# Side-chain replacements in a minibinder against chloramphenicol 3-O phosphotransferase

Target, bacterial chloramphenicol 3-O phosphotransferase: MSTVVILNGVPRSGKSSIARAIQENFDDVWLNLGVDVFQTATPASRQPGIGLRPGGERPDLEDYVATAYRAMFASIAAHAQRGLNVVTDVGLHDDYSAPLAIRRAAAEILNGLPVLFVGVRCPVDVVRQRRRDTWGGTGVAGVTDAGGQAGVSGTGNLPGSTAGTRTDDPVMRWERAVHSPRRYDLEVDTSRLTPQECAERIAAHLRTATSLSSAAPLGSARPTPSATPTPSAAAPPSAFFDLS

Starting minibinder: GITLEEVVAQVRRMIEAGPNPIDEVLELLVRALNSGITLLELYQEFQRHFPEYRNDLEELVDEAHWKVEQERAAR

Co-folded model of the target and the binder:
Amino acid sequence: MSTVVILNGVPRSGKSSIARAIQENFDDVWLNLGVDVFQTATPASRQPGIGLRPGGERPDLEDYVATAYRAMFASIAAHAQRGLNVVTDVGLHDDYSAPLAIRRAAAEILNGLPVLFVGVRCPVDVVRQRRRDTWGGTGVAGVTDAGGQAGVSGTGNLPGSTAGTRTDDPVMRWERAVHSPRRYDLEVDTSRLTPQECAERIAAHLRTATSLSSAAPLGSARPTPSATPTPSAAAPPSAFFDLS
Amino acid sequence: GITLEEVVAQVRRMIEAGPNPIDEVLELLVRALNSGITLLELYQEFQRHFPEYRNDLEELVDEAHWKVEQERAAR
Repeated sequence: MSTVVILNGVPRSGKSSIARAIQENFDDVWLNLGVDVFQTATPASRQPGIGLRPGGERPDLEDYVATAYRAMFASIAAHAQRGLNVVTDVGLHDDYSAPLAIRRAAAEILNGLPVLFVGVRCPVDVVRQRRRDTWGGTGVAGVTDAGGQAGVSGTGNLPGSTAGTRTDDPVMRWERAVHSPRRYDLEVDTSRLTPQECAERIAAHLRTATSLSSAAPLGSARPTPSATPTPSAAAPPSAFFDLS
Repeated sequence: GITLEEVVAQVRRMIEAGPNPIDEVLELLVRALNSGITLLELYQEFQRHFPEYRNDLEELVDEAHWKVEQERAAR
């Protein structure tokens, strides 16, 4: 059974460096099928640009954004169903001109697959410094790579969200919009952990989830009561599917 | 005020002049927004003219816009 790791965080939070560390250091092959894939496939003149950011400033692009995200998650599901492990770096949010329901659609598309929903945290003051230290996408100052910061996100606004208030600076607006799903399976702080350390935390979590989710083959007699029936022996559903 | 065409020309020169033009571009964008150039106009022109810097430039437009709004709130 293949796994989907969703790295959710703001631009400059270090998501792409973590995805690269996963691809370089895990024993299995991991494909990066994040937002950069549909950006690269989109003609440069038609890329949504600001239509991906919180604020809803390009309602004319939101149909494309919603469609592209749904296609991206459908592609991820198809790969995982065929036995390929996928990491996807995203900045999911709901702060568009109208709800796009991208997170809900993604949860429906990925239903039944093993998903790990990872919150990639970085203090806002560190994010601000990274924005200044990295120009043109090259982190030459030794800071966490700005990759995966295509400003990408695609969740429509949820009721009760403080969408795009003008009192938030751009970094705070991203932080609020992206992390509105406040429950993750795992959170990592890239100001305290290297990309490799973040990847190792993810690997450890996956080893634990795999051990807990191992099941007897279908058609086997169910184990006798000597197998502890405690819920802690079974992997809990990913927080990604908790849309409440 | 400064025109959108002048903004694009100045951004091009700033990019060509040095490896990190962030502060100079930011000051220019604050002036552009105060002159009535819109966020959308800047985003569209930067996507058209500077695709390899689009993410960097769009982030600076957002920061400049926030600075202009802070100045208005401070009177």

All structures and binding effects described here were computed, and none has been checked by experiment.

## Candidate 1: L40->G/Y53->I/E58->M

Predicted binding with L40->G/Y53->I/E58->M was about equal to that of the starting design, which remained the template, the best design so far. Binder I53 kept the tyrosine's contact with target G136 but not W135, and M58 lost the glutamate's packing against target I50 and salt bridge to R53. In the shifted pose, binder D56 gained a backbone hydrogen bond with target W135, perhaps offsetting these losses.

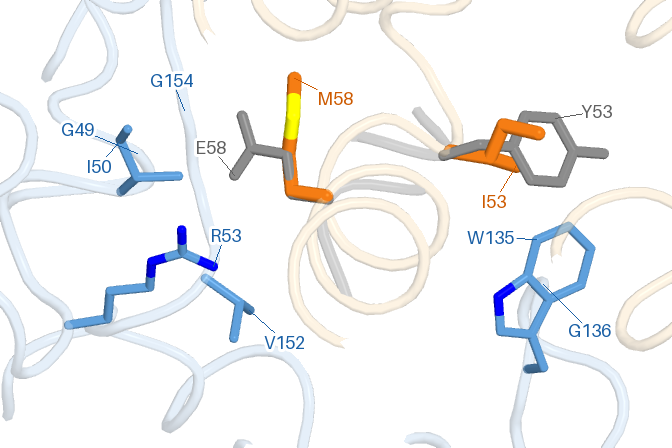
E58->M and Y53->I near target I50, R53, W135 and G136, with old side chains gray, new ones orange and target residues blue. Here and below, any dashes link polar atoms that lie close in one sampled model; some don't hold up in repeat predictions, and the text doesn't count them.

## Candidate 2: D23->E/Y43->R/Q70->R

D23->E/Y43->R/Q70->R weakened predicted binding. In the template, D23 paired with target R132, Y43 lay against target I50 and hydrogen-bonded to R53, and Q70 had no lasting contact. The candidate could not be placed reliably, so repulsion between binder R43 and target R53 was only a possible cause.

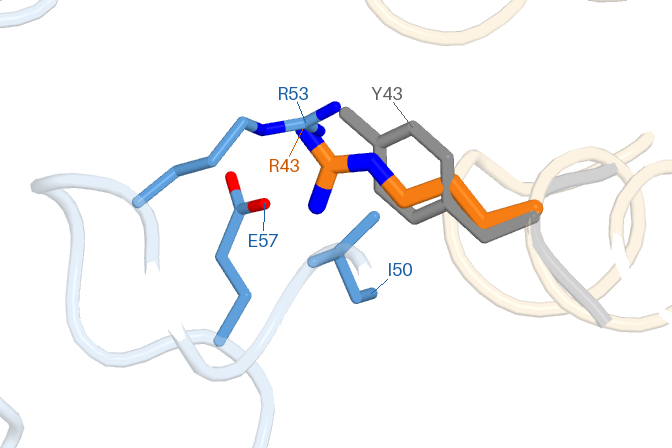
Y43->R overlaid on the template's pose, beside target I50, R53 and E57.

## Candidate 3: D23->S/E59->K/Q70->R

Predicted binding was weaker with D23->S/E59->K/Q70->R. The binder lost two acids: D23, which had bridged to target R132, and E59, which had bridged to target R12 and R131. No dependable pose emerged, but a lysine facing those arginines was plausibly unfavorable.

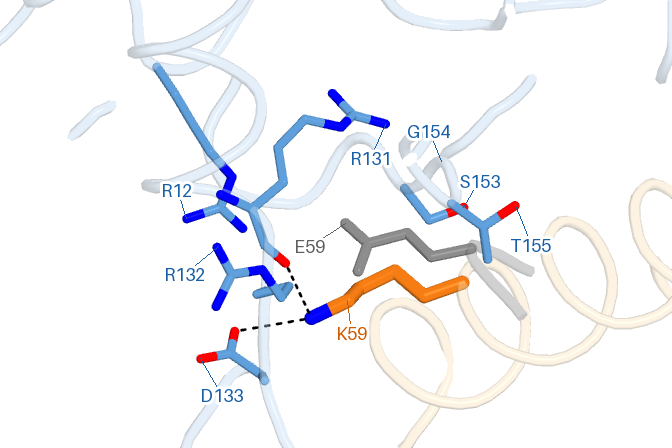
E59->K with target R12, R131 and R132.

## Candidate 4: D23->W/E59->Y

The pair D23->W/E59->Y also gave weaker predicted binding. Bulky aromatics in binder helices 2 and 4 replaced carboxylates that had complemented the target's arginines. Either size or lost charge could have mattered, and the modeled complex was too uncertain to tell.

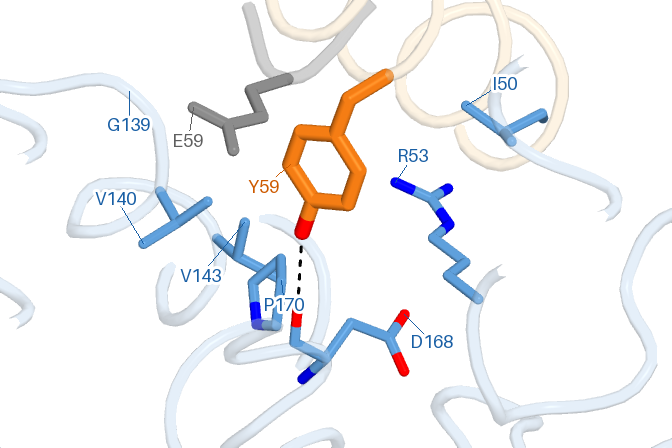
E59->Y with target I50, R53 and P170.

## Candidate 5: E59->Q/W66->F

With E59->Q/W66->F, predicted binding weakened. Glutamine preserved the shape of binder E59 without its charge, while phenylalanine offered less surface than W66 had laid against target D169 and P170. The pose was unresolved, and neither replacement could be blamed alone.

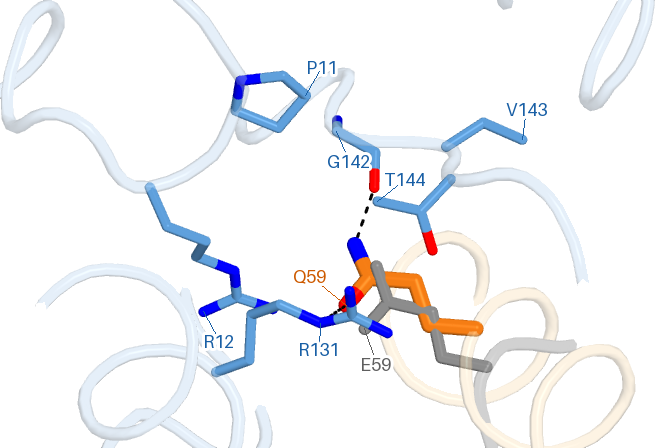
E59->Q with target R12 and R131.

## Candidate 6: N20->H/I22->M/D62->E

N20->H/I22->M/D62->E left predicted binding essentially unchanged. Binder position 20 traded a hydrogen bond to the target's R132 backbone for one to the W135 backbone, and the longer E62 reached target R131 as well as R53. As the pose moved, binder positions 21, 22 and 53 lost their packing against target W135, while binder V25 gained it. Gains and losses apparently balanced.

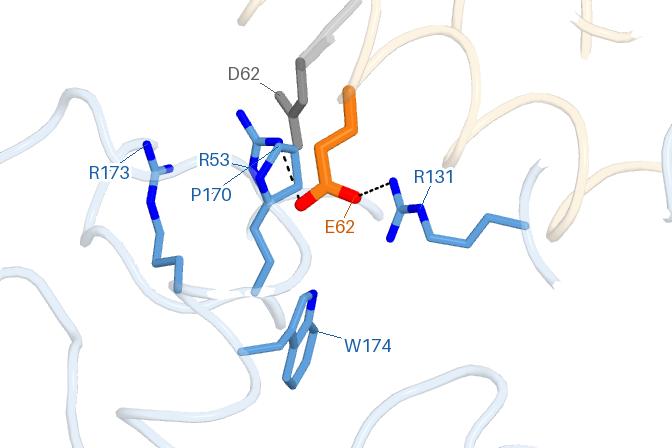
D62->E among target R53, R131 and P170.

## Candidate 7: Y53->F

Predicted binding hardly changed with Y53->F. The ring in this binder loop still rested on target W135 and G136, suggesting that the hydroxyl was dispensable. A shift in pose also packed binder Q47 against target A44, without evident benefit.

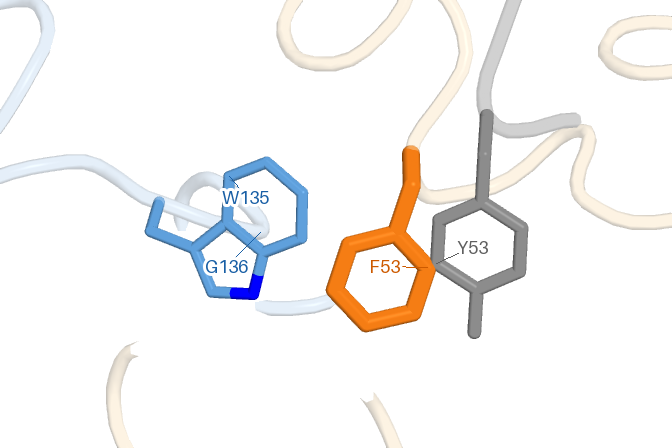
Y53->F beside target W135 and G136.

## Candidate 8: D23->S/L39->M/Y53->E

D23->S/L39->M/Y53->E was predicted to bind more weakly. It removed the acid facing target R132 and put a charge in place of the ring that had covered target W135. Binder L39 had made no persistent contact. Lost ion pairing and lost packing were both reasonable explanations, though no trustworthy pose supported either.

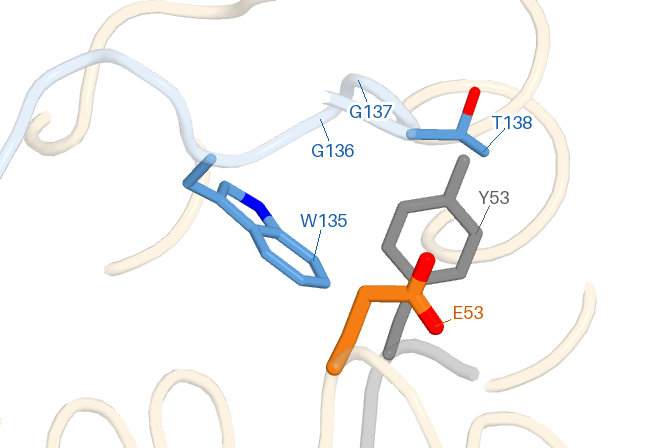
Y53->E with target W135, G136 and G137.

## Candidate 9: I22->L/D23->I/D62->E

For I22->L/D23->I/D62->E, predicted binding stayed about level. In an altered pose, binder L22 touched target R132 but no longer W135, and I23 gave up the salt bridge to R132. Binder E62 again added a bridge to target R131, possibly compensating. An acid at position 23 was thus not indispensable in this combination.

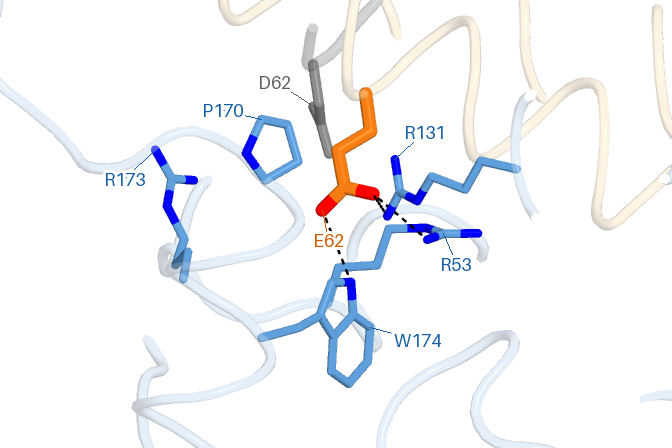
D62->E near target R53, R131 and P170.

## Candidate 10: R54->A/D56->S

R54->A/D56->S made little difference to predicted binding. Binder A54 lost the arginine's hydrogen bond to target Q47. Binder S56 lost the salt bridge to target R12 but still touched W135 and hydrogen-bonded to the G136 backbone, roles a small polar side chain can fill. The pose shifted, and binder W66 gained a hydrogen bond to the target's T167 backbone.

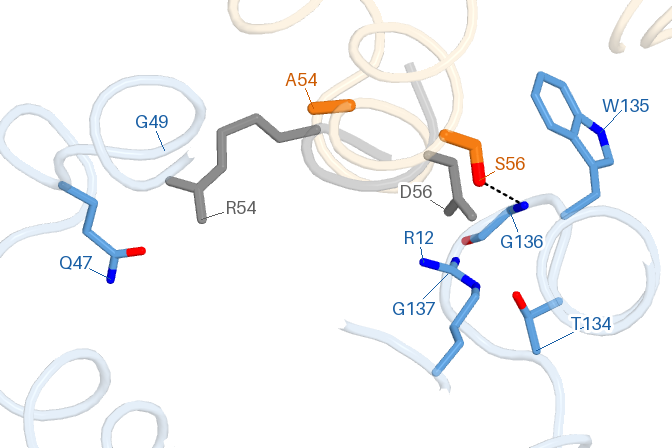
D56->S and R54->A with target R12, Q47, W135 and G136.

## Candidate 11: Q47->D/W66->F

Weaker predicted binding followed Q47->D/W66->F. Binder Q47 had hydrogen-bonded to the backbone of target A44, and aspartate is shorter and lacks the amide donor. Both candidates carrying F66 had now fared worse and lacked a reliable pose, hinting that the larger ring suited target D169 and P170, although that replacement was not isolated.

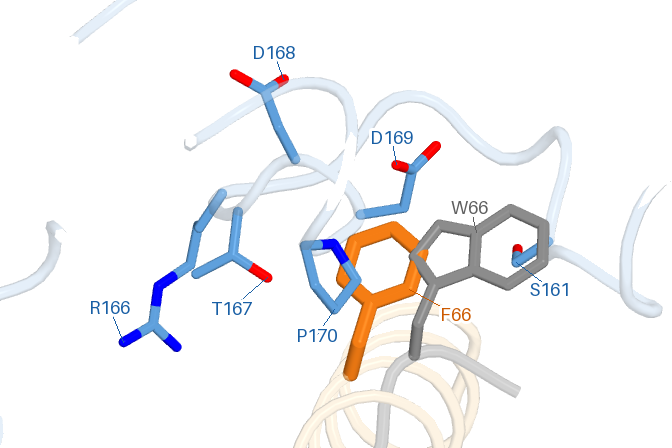
W66->F near target D168, D169 and P170.

## Candidate 12: D62->P

D62->P strengthened predicted binding, and this candidate became the template. Proline, in binder helix 4, kept the contact with target P170 but gave up the salt bridge to R53. The pose changed, with binder E58 also losing its bridge to target R53 and binder Y43 gaining a hydrogen bond to target E57. Proline often disturbs helices, but removing a negative charge near target E57 may have outweighed that cost.

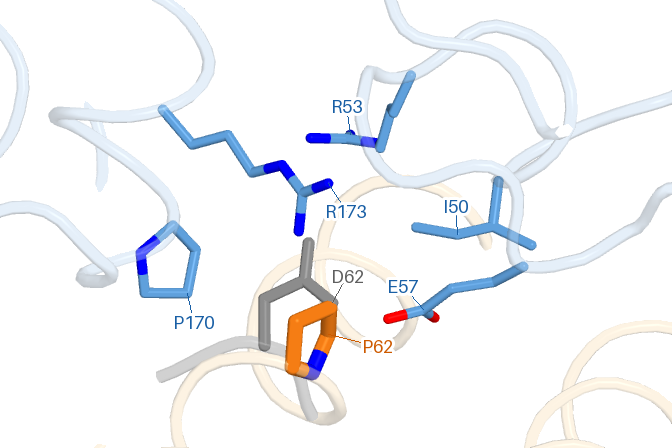
D62->P among target R53, E57 and P170.

## Candidate 13: E58->G

Predicted binding was far weaker after E58->G. In the template, E58 lay against target I50 and hydrogen-bonded to its backbone, whereas the candidate had no well-defined placement. Since methionine had been tolerated in candidate 1, the likelier problem was losing the side chain altogether, or loosening helix 4, rather than losing the charge.

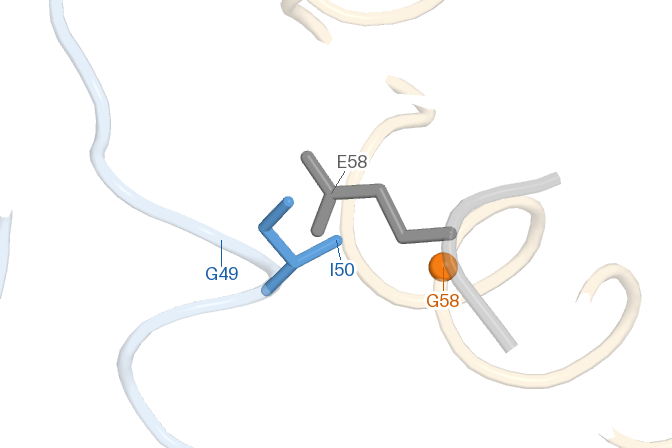
E58->G beside target G49 and I50.

## Candidate 14: R13->A/D56->S/P62->Q

R13->A/D56->S/P62->Q gave stronger predicted binding, and all three replacements entered the template. Binder position 13 had no stable target contact before or after, and S56 preserved the aspartate's contacts with target W135 and G136. Binder Q62 touched target I50 as well as P170, while binder E58 regained its bridge to target R53. These additions may have helped, but no single replacement could be credited.

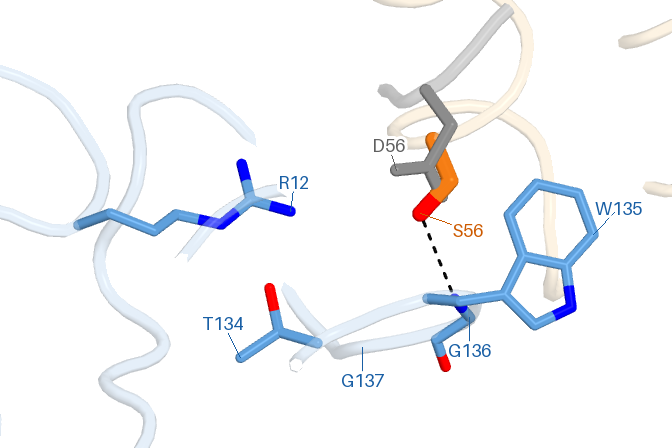
D56->S with target R12, W135 and G136.

## Candidate 15: R54->F/Q62->D

With R54->F/Q62->D, predicted binding became much weaker. Phenylalanine could not supply the hydrogen bond from binder R54 to the target's Q47 backbone, and aspartate put a charge where Q62 had met target I50 and P170. Alanine's earlier tolerance at 54 and proline's advantage over aspartate at 62 cast suspicion on the acid. Without a credible pose, the bulky ring could not be excluded.

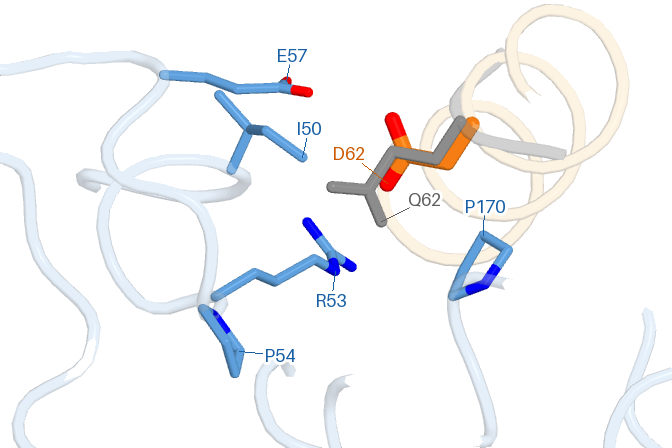
Q62->D overlaid on the template's pose, near target I50, R53, E57 and P170.

## Candidate 16: E59->W

E59->W alone made predicted binding far weaker. Tryptophan still leaned on target R131, but the glutamate's salt bridges to R12 and R53 disappeared. Binder Q47, R54 and E58 also lost hydrogen bonds to the target backbone. Together with the lysine, tyrosine and glutamine candidates, this suggested that a negative charge at 59 anchored the wider interface.

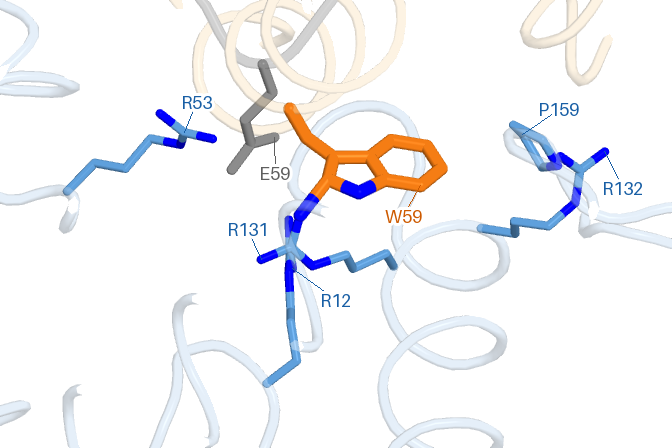
E59->W among target R12, R53 and R131.

## Candidate 17: L39->K/Q62->P

Predicted binding grew stronger with L39->K/Q62->P, and both replacements were kept. In binder helix 3, L39 had only grazed target E57, whereas lysine formed a salt bridge with it. Binder P62 sat against target E57 and P170 instead of I50 and P170. Binder Y43 gained packing with target R58 and binder E63 a bridge to target R131, while binder E58 lost its bridge to target R53. The new charge pairs plausibly contributed, though the two replacements' effects could not be separated.

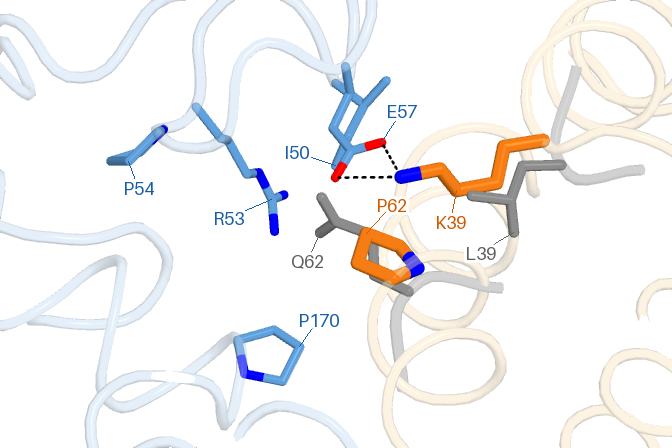
Q62->P and L39->K with target I50, R53, E57 and P170.

## The resulting design

Candidate 17 was the best overall. It differed from the start by R13->A/L39->K/D56->S/D62->P, with far stronger predicted binding and a confidently modeled interface.

Final minibinder: GITLEEVVAQVRAMIEAGPNPIDEVLELLVRALNSGITKLELYQEFQRHFPEYRNSLEELVPEAHWKVEQERAAR

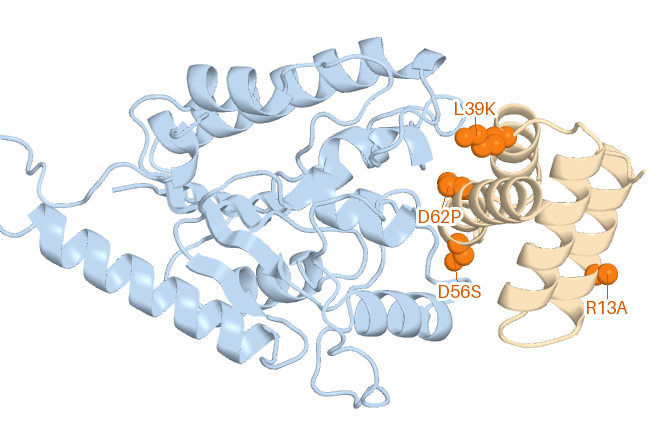
The final complex, with the target pale blue, the binder pale orange and side chains that differ from the start as orange spheres.

## What the predictions favored

The predictions favored a binder that met the target's arginines with well-placed acids, above all E59, which faced target R12, R53 and R131. Binder D23 and E63 added bridges to target R132 and R131, respectively. Near the acidic target E57, the preference was different: the best design had lysine at 39 and an uncharged residue at 62.

Nonpolar binder residues P21, I22, Y53 and L57 surrounded target W135, with phenylalanine serving about equally at 53 and serine sufficing at 56. Binder Y43 and E58 covered target I50, binder W66 lay across target D168 to P170, and binder Q47 and R54 supplied hydrogen bonds to the target backbone.

The clearest changes to avoid were replacing E59 with a neutral or positive side chain and putting glycine at 58, followed by aspartate at 62. Arginine at 43, acids at 47 or 53 and a smaller ring at 66 also accompanied weaker predicted binding, but were seen only in combination with other replacements.